# Substitutions in a minibinder against a Clostridiales dehydrogenase

A phenylalanine sits at the heart of this site, on a mostly helical, hydrophobic surface bordered by glutamines. The target is a dehydrogenase, possibly a single domain of it, from Clostridiales Family XVII Incertae Sedis. None of these binders was made or assayed, so all structures and binding effects are predictions.

Target sequence: MIAIARLADEARAEQMGQLFQTLLGLPPEQQREQMQALIGQMAEQATDAEYLALCRTNMTLAAQLPEPVLQGFLDLRRQAVAALPAAWQERDQRLLMEAFRTLPESVQAPIGRVMGL

Starting 68-residue binder: NKLSKAALFFLIFFLFQYIYFSYEEYKGGDASEEILENLEKAEEAARGIDEEAYEIVSSAAKKVRELL

The two are predicted to dock like this:
Amino acid sequence: MIAIARLADEARAEQMGQLFQTLLGLPPEQQREQMQALIGQMAEQATDAEYLALCRTNMTLAAQLPEPVLQGFLDLRRQAVAALPAAWQERDQRLLMEAFRTLPESVQAPIGRVMGL
Amino acid sequence: NKLSKAALFFLIFFLFQYIYFSYEEYKGGDASEEILENLEKAEEAARGIDEEAYEIVSSAAKKVRELL
């Protein structure tokens, strides 16, 4: 996942999609576990710039989802972050909001509506 | 309205995860029709991209339909 963060915007989105395509080949419990492990890897290993790049790409993709699916995405992500040390949770909240502020309204509106922003 | 290939995999992954771990709330309910509509849209979008995308999305969609 960290190597994906270093790609240009279009390639990053493409490779993120391929990552989820690969995960769909796993049993459903393993899909969830791998998603949670990838969130933990990002929290542990990503620089702020890499973290922001991943957040921006994932929000841009998530903004295209129907609202119930977007809520499910945010719930699963929130659960994965909640398993992390408190300092990493605080970093996630800060960087997630920083990335959100840099995105166009077409991305901000659907995500903000679901997140209560 | 048209999903990118990456957004399509995002959609089917999180739709599958959401339904699989919460399907008791959707089993036999009105929400089933919205879920089925989203699955059909995802499969049609995947068919328009390539066969590999379609096979993966269709396999995941089949599992969701079996839960409903």

The binder laid its first helix across the site, with its Phe10, Phe13 and Phe14 around that central residue, the target's Phe20. Each variant was built on the running best and compared with it.

## Q17P

Adding Q17P was predicted to make binding much weaker. The binder's Gln17 had hydrogen-bonded to the target's Gln31, Arg32 and Pro28 backbone, while also touching Leu76. The variant could not be placed reliably. Proline cannot replace those bonds and disrupts the middle of a helix, and either problem could have been responsible.

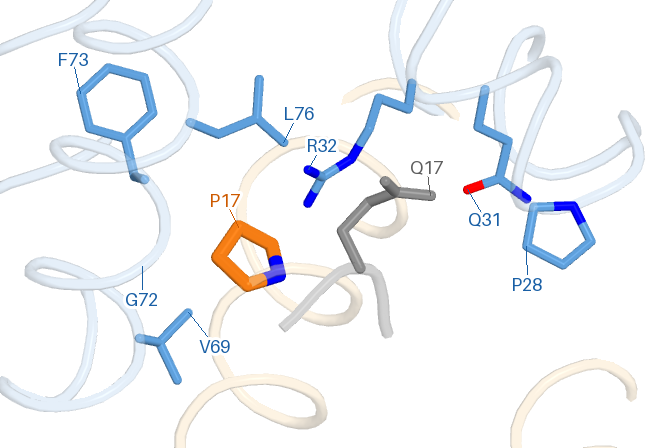
Q17P overlaid on the earlier pose near the target's Pro28, Gln31 and Arg32, with the old side chain gray, the new one orange and target residues blue. In every panel, a dashed line is a polar contact in that particular model; only those that persist from model to model count as bonds in the text.

## A6P+F9Y+L11A

Predicted affinity for A6P+F9Y+L11A was compromised. In helix 1, Ala6 had touched the target's Leu61, Phe9 its Gly17 and Gln21, and Leu11 its Leu65, Pro66 and Val69. Trimming Leu11 plausibly cost hydrophobic burial, but the binding mode was uncertain and no single substitution could be blamed.

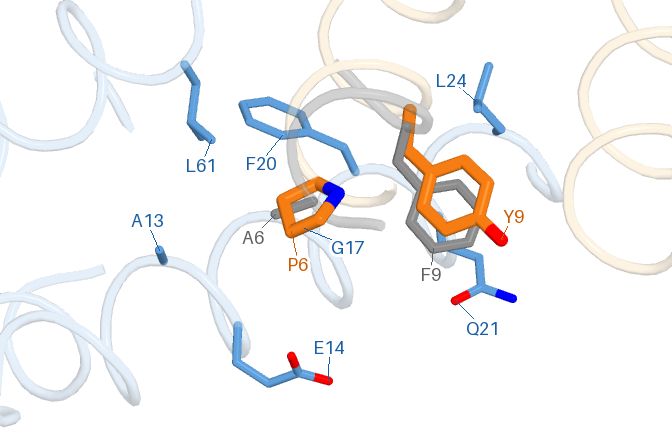
F9Y and A6P near the target's Ala13, Gly17, Gln21 and Leu61.

## A6Y

The computed effect of A6Y was a decrease in binding. Ala6 had fitted against the target's Leu61, whereas the tyrosine variant had no dependable placement. A large ring may have been too much for this spot at the start of helix 1.

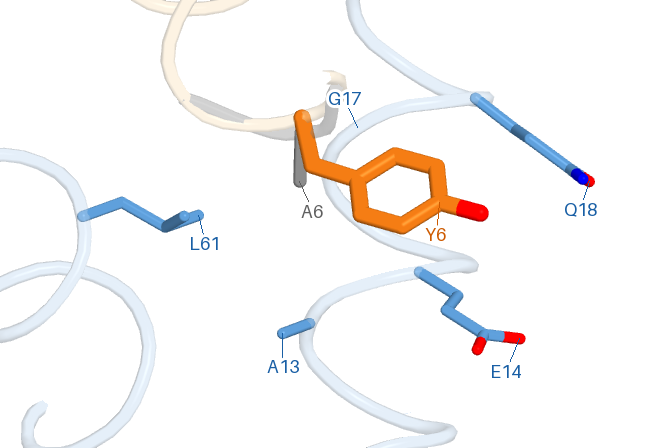
A6Y beside the target's Ala13, Glu14 and Leu61.

## F9Q

Following F9Q, predicted binding was greatly enhanced. Phe9 had simply rested on the target's Gly17 and Gln21. Glutamine kept that contact and added hydrogen bonds to Gln21 and the Gln18 backbone, so a slim amide seemed to suit this polar rim better than a ring.

Nearby, the binder's Phe10 gained the target's Met16 while losing Ala62, Leu65 and Phe73. The binder's Phe16 also reached the target's Leu24, and its Ala42 reached Pro68. F9Q was carried forward.

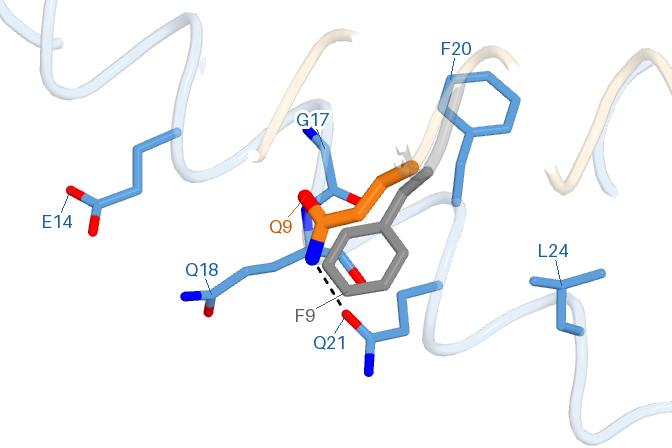
F9Q with the target's Gly17, Gln18 and Gln21.

## Q9R+F10M+Y20R

Carrying Q9R+F10M+Y20R, the modelled complex appeared less stable than the running best. Arg9 still lay against the target's Gly17 and Gln21 but lacked glutamine's hydrogen bonds. Met10 traded the target's Met16 and Asn58 for Ala62, Leu65 and Phe73. The binder's Arg20 kept tyrosine's contact with the target's Pro28 and added a hydrogen bond to Gln31, while the binder's Phe16 lost both those partners.

The missing bonds at position 9 were a plausible cost, though the substitutions were not separated.

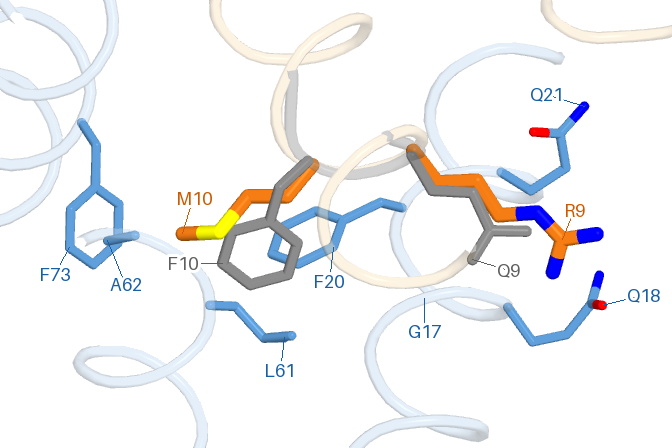
F10M and Q9R among the target's Gly17, Phe20, Gln21, Leu61 and Phe73.

## Y18W

With Y18W included, the binder was expected to outbind the running best. Tyr18, in helix 1, had made no consistent contact with the target. Tryptophan reached the target's Pro68 and Val69, and its larger ring probably covered nonpolar surface that tyrosine had left open. Although the binder's Phe16 lost the target's Leu24, Y18W joined F9Q in the running best.

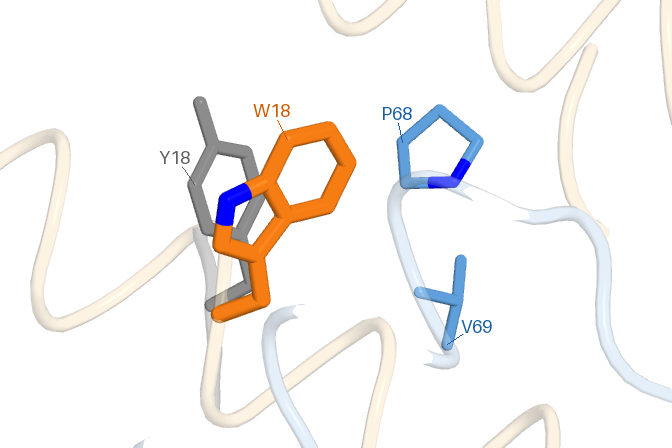
Y18W beside the target's Pro68 and Val69.

## I56R

Adding I56R was expected to weaken binding sharply. Ile56, in helix 3, had touched the target's Gln21 and Leu24 in the starting design, but by now it had no persistent partner on the target, and neither did arginine. The binder's Ala42 lost the target's Pro68, hardly enough to explain the drop. A charged replacement may have disturbed packing among the binder's own helices.

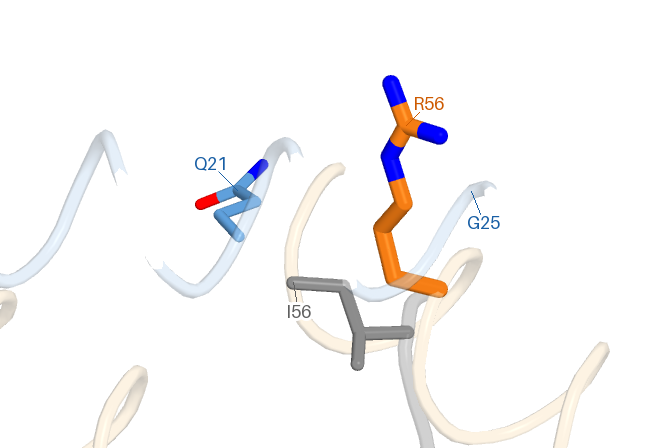
I56R near the target's Gln21 and Gly25, with the old binder overlaid on the new pose.

## A6P+F10M+L15A

Predicted affinity for A6P+F10M+L15A was improved. Pro6 kept alanine's contact with the target's Leu61 and added Ala13. Proline is generally tolerated in a helix's first turn, where its missing backbone NH matters little. Flexible Met10 retained the target's Phe20, Leu61 and Phe73, exchanging Met16 and Asn58 for Ala62 and Leu65. Leu15 had only grazed the target's Val69, so little was surrendered when Ala15 fell out of contact.

The binder's Ser4 now hydrogen-bonded to the target's Gln64 through both backbone and side chain, and its Phe14 reached Gly72. Gln9 lost its bond to the target's Gln18 backbone but kept the one to Gln21.

All three substitutions were carried forward. The credit belonged to the set, especially as A6P and F10M had each appeared in a losing combination.

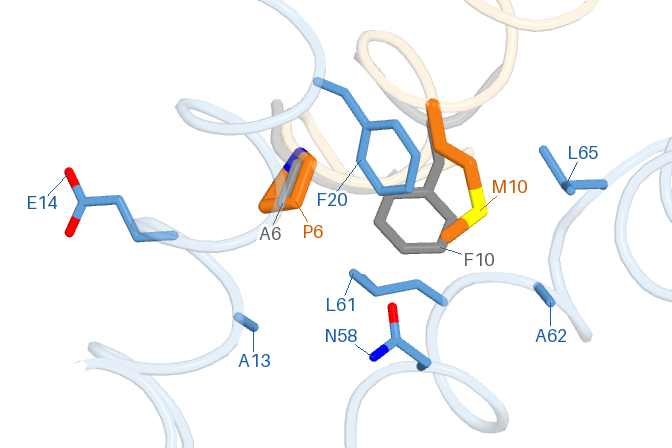
F10M and A6P with the target's Ala13, Phe20, Leu61, Ala62 and Leu65.

## S4T+Q9Y+I56R

The computed change for S4T+Q9Y+I56R was a large decrease in binding. Thr4 preserved serine's hydrogen bonds to the target's Gln64 and pressed against it too. Tyr9 touched the target's Gly17 and Gln21 without glutamine's hydrogen bond, and Arg56 newly reached Gln21. The binder's Trp18 lost the target's Val69. I56R had already fared badly alone, but its share here was unclear.

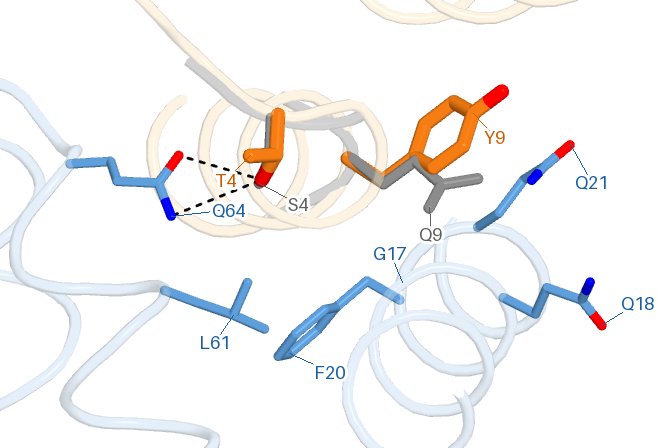
Q9Y and S4T near the target's Gly17, Gln21 and Gln64.

## N38A

Following N38A, predicted binding was greatly reduced. Asn38, in helix 2, had only brushed the target's Pro68, and alanine just skimmed Pro66. Meanwhile the binder's Trp18 lost the target's Val69, Ala42 lost Pro68, and Phe14 swapped Gly72 for Phe20. Asparagine may have helped position this flank, but its own contacts did not explain so large an effect.

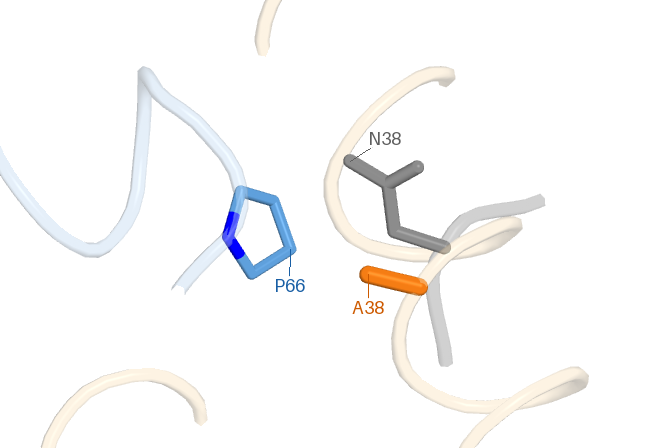
N38A by the target's Pro66, with the old binder overlaid on the new pose.

## S4T

Carrying S4T alone, the modelled complex appeared much less stable than the running best. Threonine, in the loop before helix 1, kept serine's hydrogen bonds to the target's Gln64, so those did not account for the result. The binder's Leu11 shifted from the target's Leu65 to Pro66, and its Ala42 left Pro68. The extra methyl group may have altered how the helix was seated.

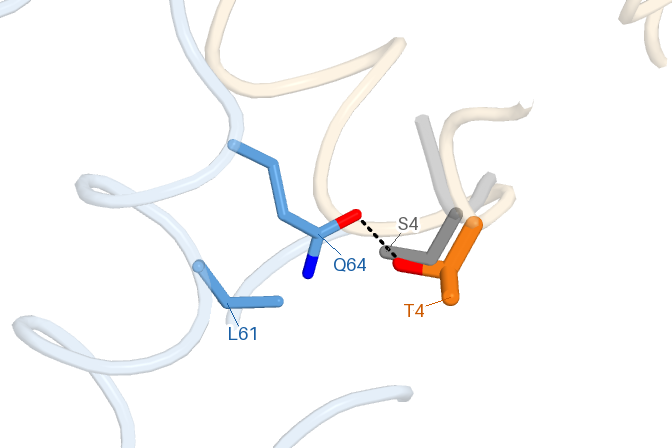
S4T beside the target's Leu61 and Gln64.

## Q9Y+F21S+N38A

With Q9Y+F21S+N38A included, the binder was predicted to fall far short of the running best. Tyr9 lay on the target's Gly17 and Gln21 and this time preserved a hydrogen bond to Gln21. Ser21 made only glancing contact with the target's Arg32, where Phe21 had rested. Ala38 met the target's Pro66, replacing asparagine's faint contact with Pro68. Keeping the bond at position 9 was not enough in this combination, which included the already costly N38A.

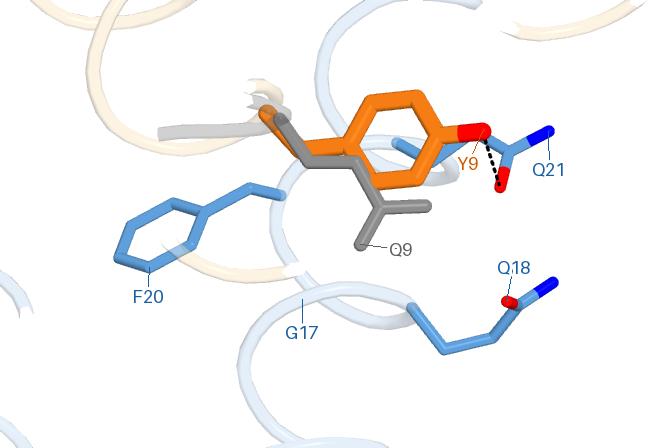
Q9Y with the target's Gly17, Gln18, Phe20 and Gln21.

## S4L+P6K+A7E

Adding S4L+P6K+A7E was predicted to make binding far weaker, and no trustworthy arrangement emerged. Ser4 and Ala7 had both met the target's Gln64, while Pro6 had touched its Ala13 and Leu61. Leucine removed a hydrogen-bonding hydroxyl, and lysine and glutamate put long, charged chains where compact ones had fitted. Any of these could have contributed.

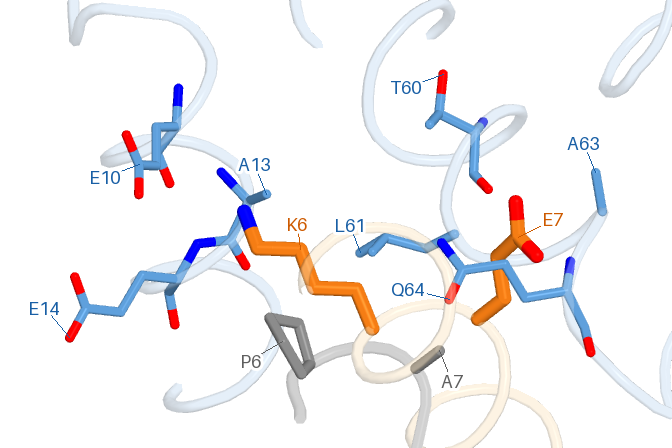
P6K and A7E overlaid on the earlier pose near the target's Ala13, Leu61 and Gln64.

## Q9Y

Predicted affinity for Q9Y alone was severely compromised. Tyrosine touched the target's Gly17 and Gln21 but lost glutamine's hydrogen bond to Gln21, and the binder's Trp18 left the target's Pro68. Together with F9Q, this suggested that the rim disfavored aromatic rings. Since tyrosine had formed that bond in another losing variant, shape may have mattered as well as polarity.

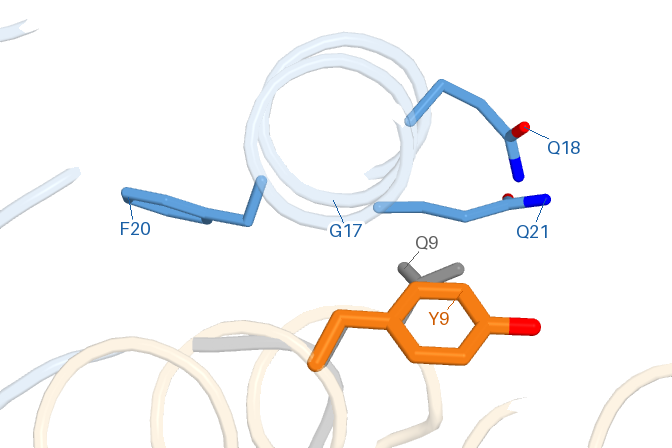
Q9Y next to the target's Gly17, Gln18 and Gln21.

## F21S

The computed effect of F21S alone was a steep decrease in binding. Phe21 had lain against the target's Arg32, which serine could scarcely reach. An aromatic face can cover arginine's long side chain and interact with its charge, and losing that probably hurt.

The binder's Tyr20 also lost the target's Glu29, and its Phe14 swapped Gly72 for Phe20. That swap recurred in several unrelated variants, so it said little about this substitution.

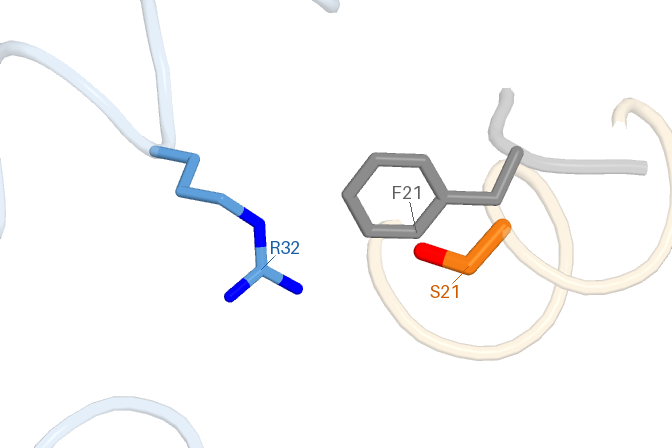
F21S beside the target's Arg32.

## M10H

With M10H, predicted binding was greatly reduced. Met10 had nestled among the target's Phe20, Leu61, Ala62, Leu65 and Phe73, whereas the histidine variant's position was uncertain. Both phenylalanine and methionine had been accommodated here, which pointed to the cost of burying histidine's polar nitrogens in a hydrophobic pocket.

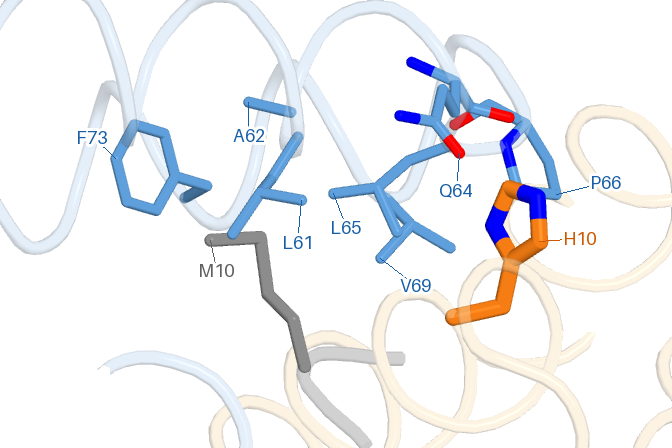
M10H overlaid on the earlier pose among the target's Leu61, Ala62, Leu65 and Phe73.

## What the predictions favored

The best design overall carried A6P+F9Q+F10M+L15A+Y18W. It had a confidently modelled interface and was predicted to bind far better than the starting binder.

Final sequence: NKLSKPALQMLIFFAFQWIYFSYEEYKGGDASEEILENLEKAEEAARGIDEEAYEIVSSAAKKVRELL

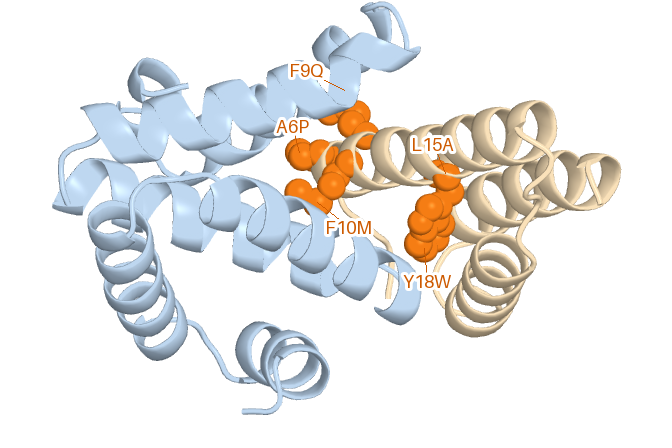
The whole final complex, with the target pale blue, the binder pale orange and side chains that differ from the start as orange spheres.

The predictions favored a hydrophobic face on helix 1, with a nonpolar residue at binder position 10 between the target's Phe20, Leu61 and Phe73. The binder's Leu11, Ile12, Phe13, Phe14 and Phe16 completed that face, though none was varied alone. Tryptophan at binder position 18 extended it over the target's Pro68 and Val69, and Phe21 covered the target's Arg32.

At the edges, the models preferred small or slender partners for the target's glutamines: the binder's Ser4 for Gln64, Gln9 for Gln21 and Gln17 for Gln31. Binder position 6 suited a compact alanine or proline.

They disfavored aromatic rings at binder positions 6 and 9, histidine at 10, proline at 17 and serine at 21. They also argued against treating conservative or peripheral changes as free, since S4T, N38A and I56R each brought a large predicted loss.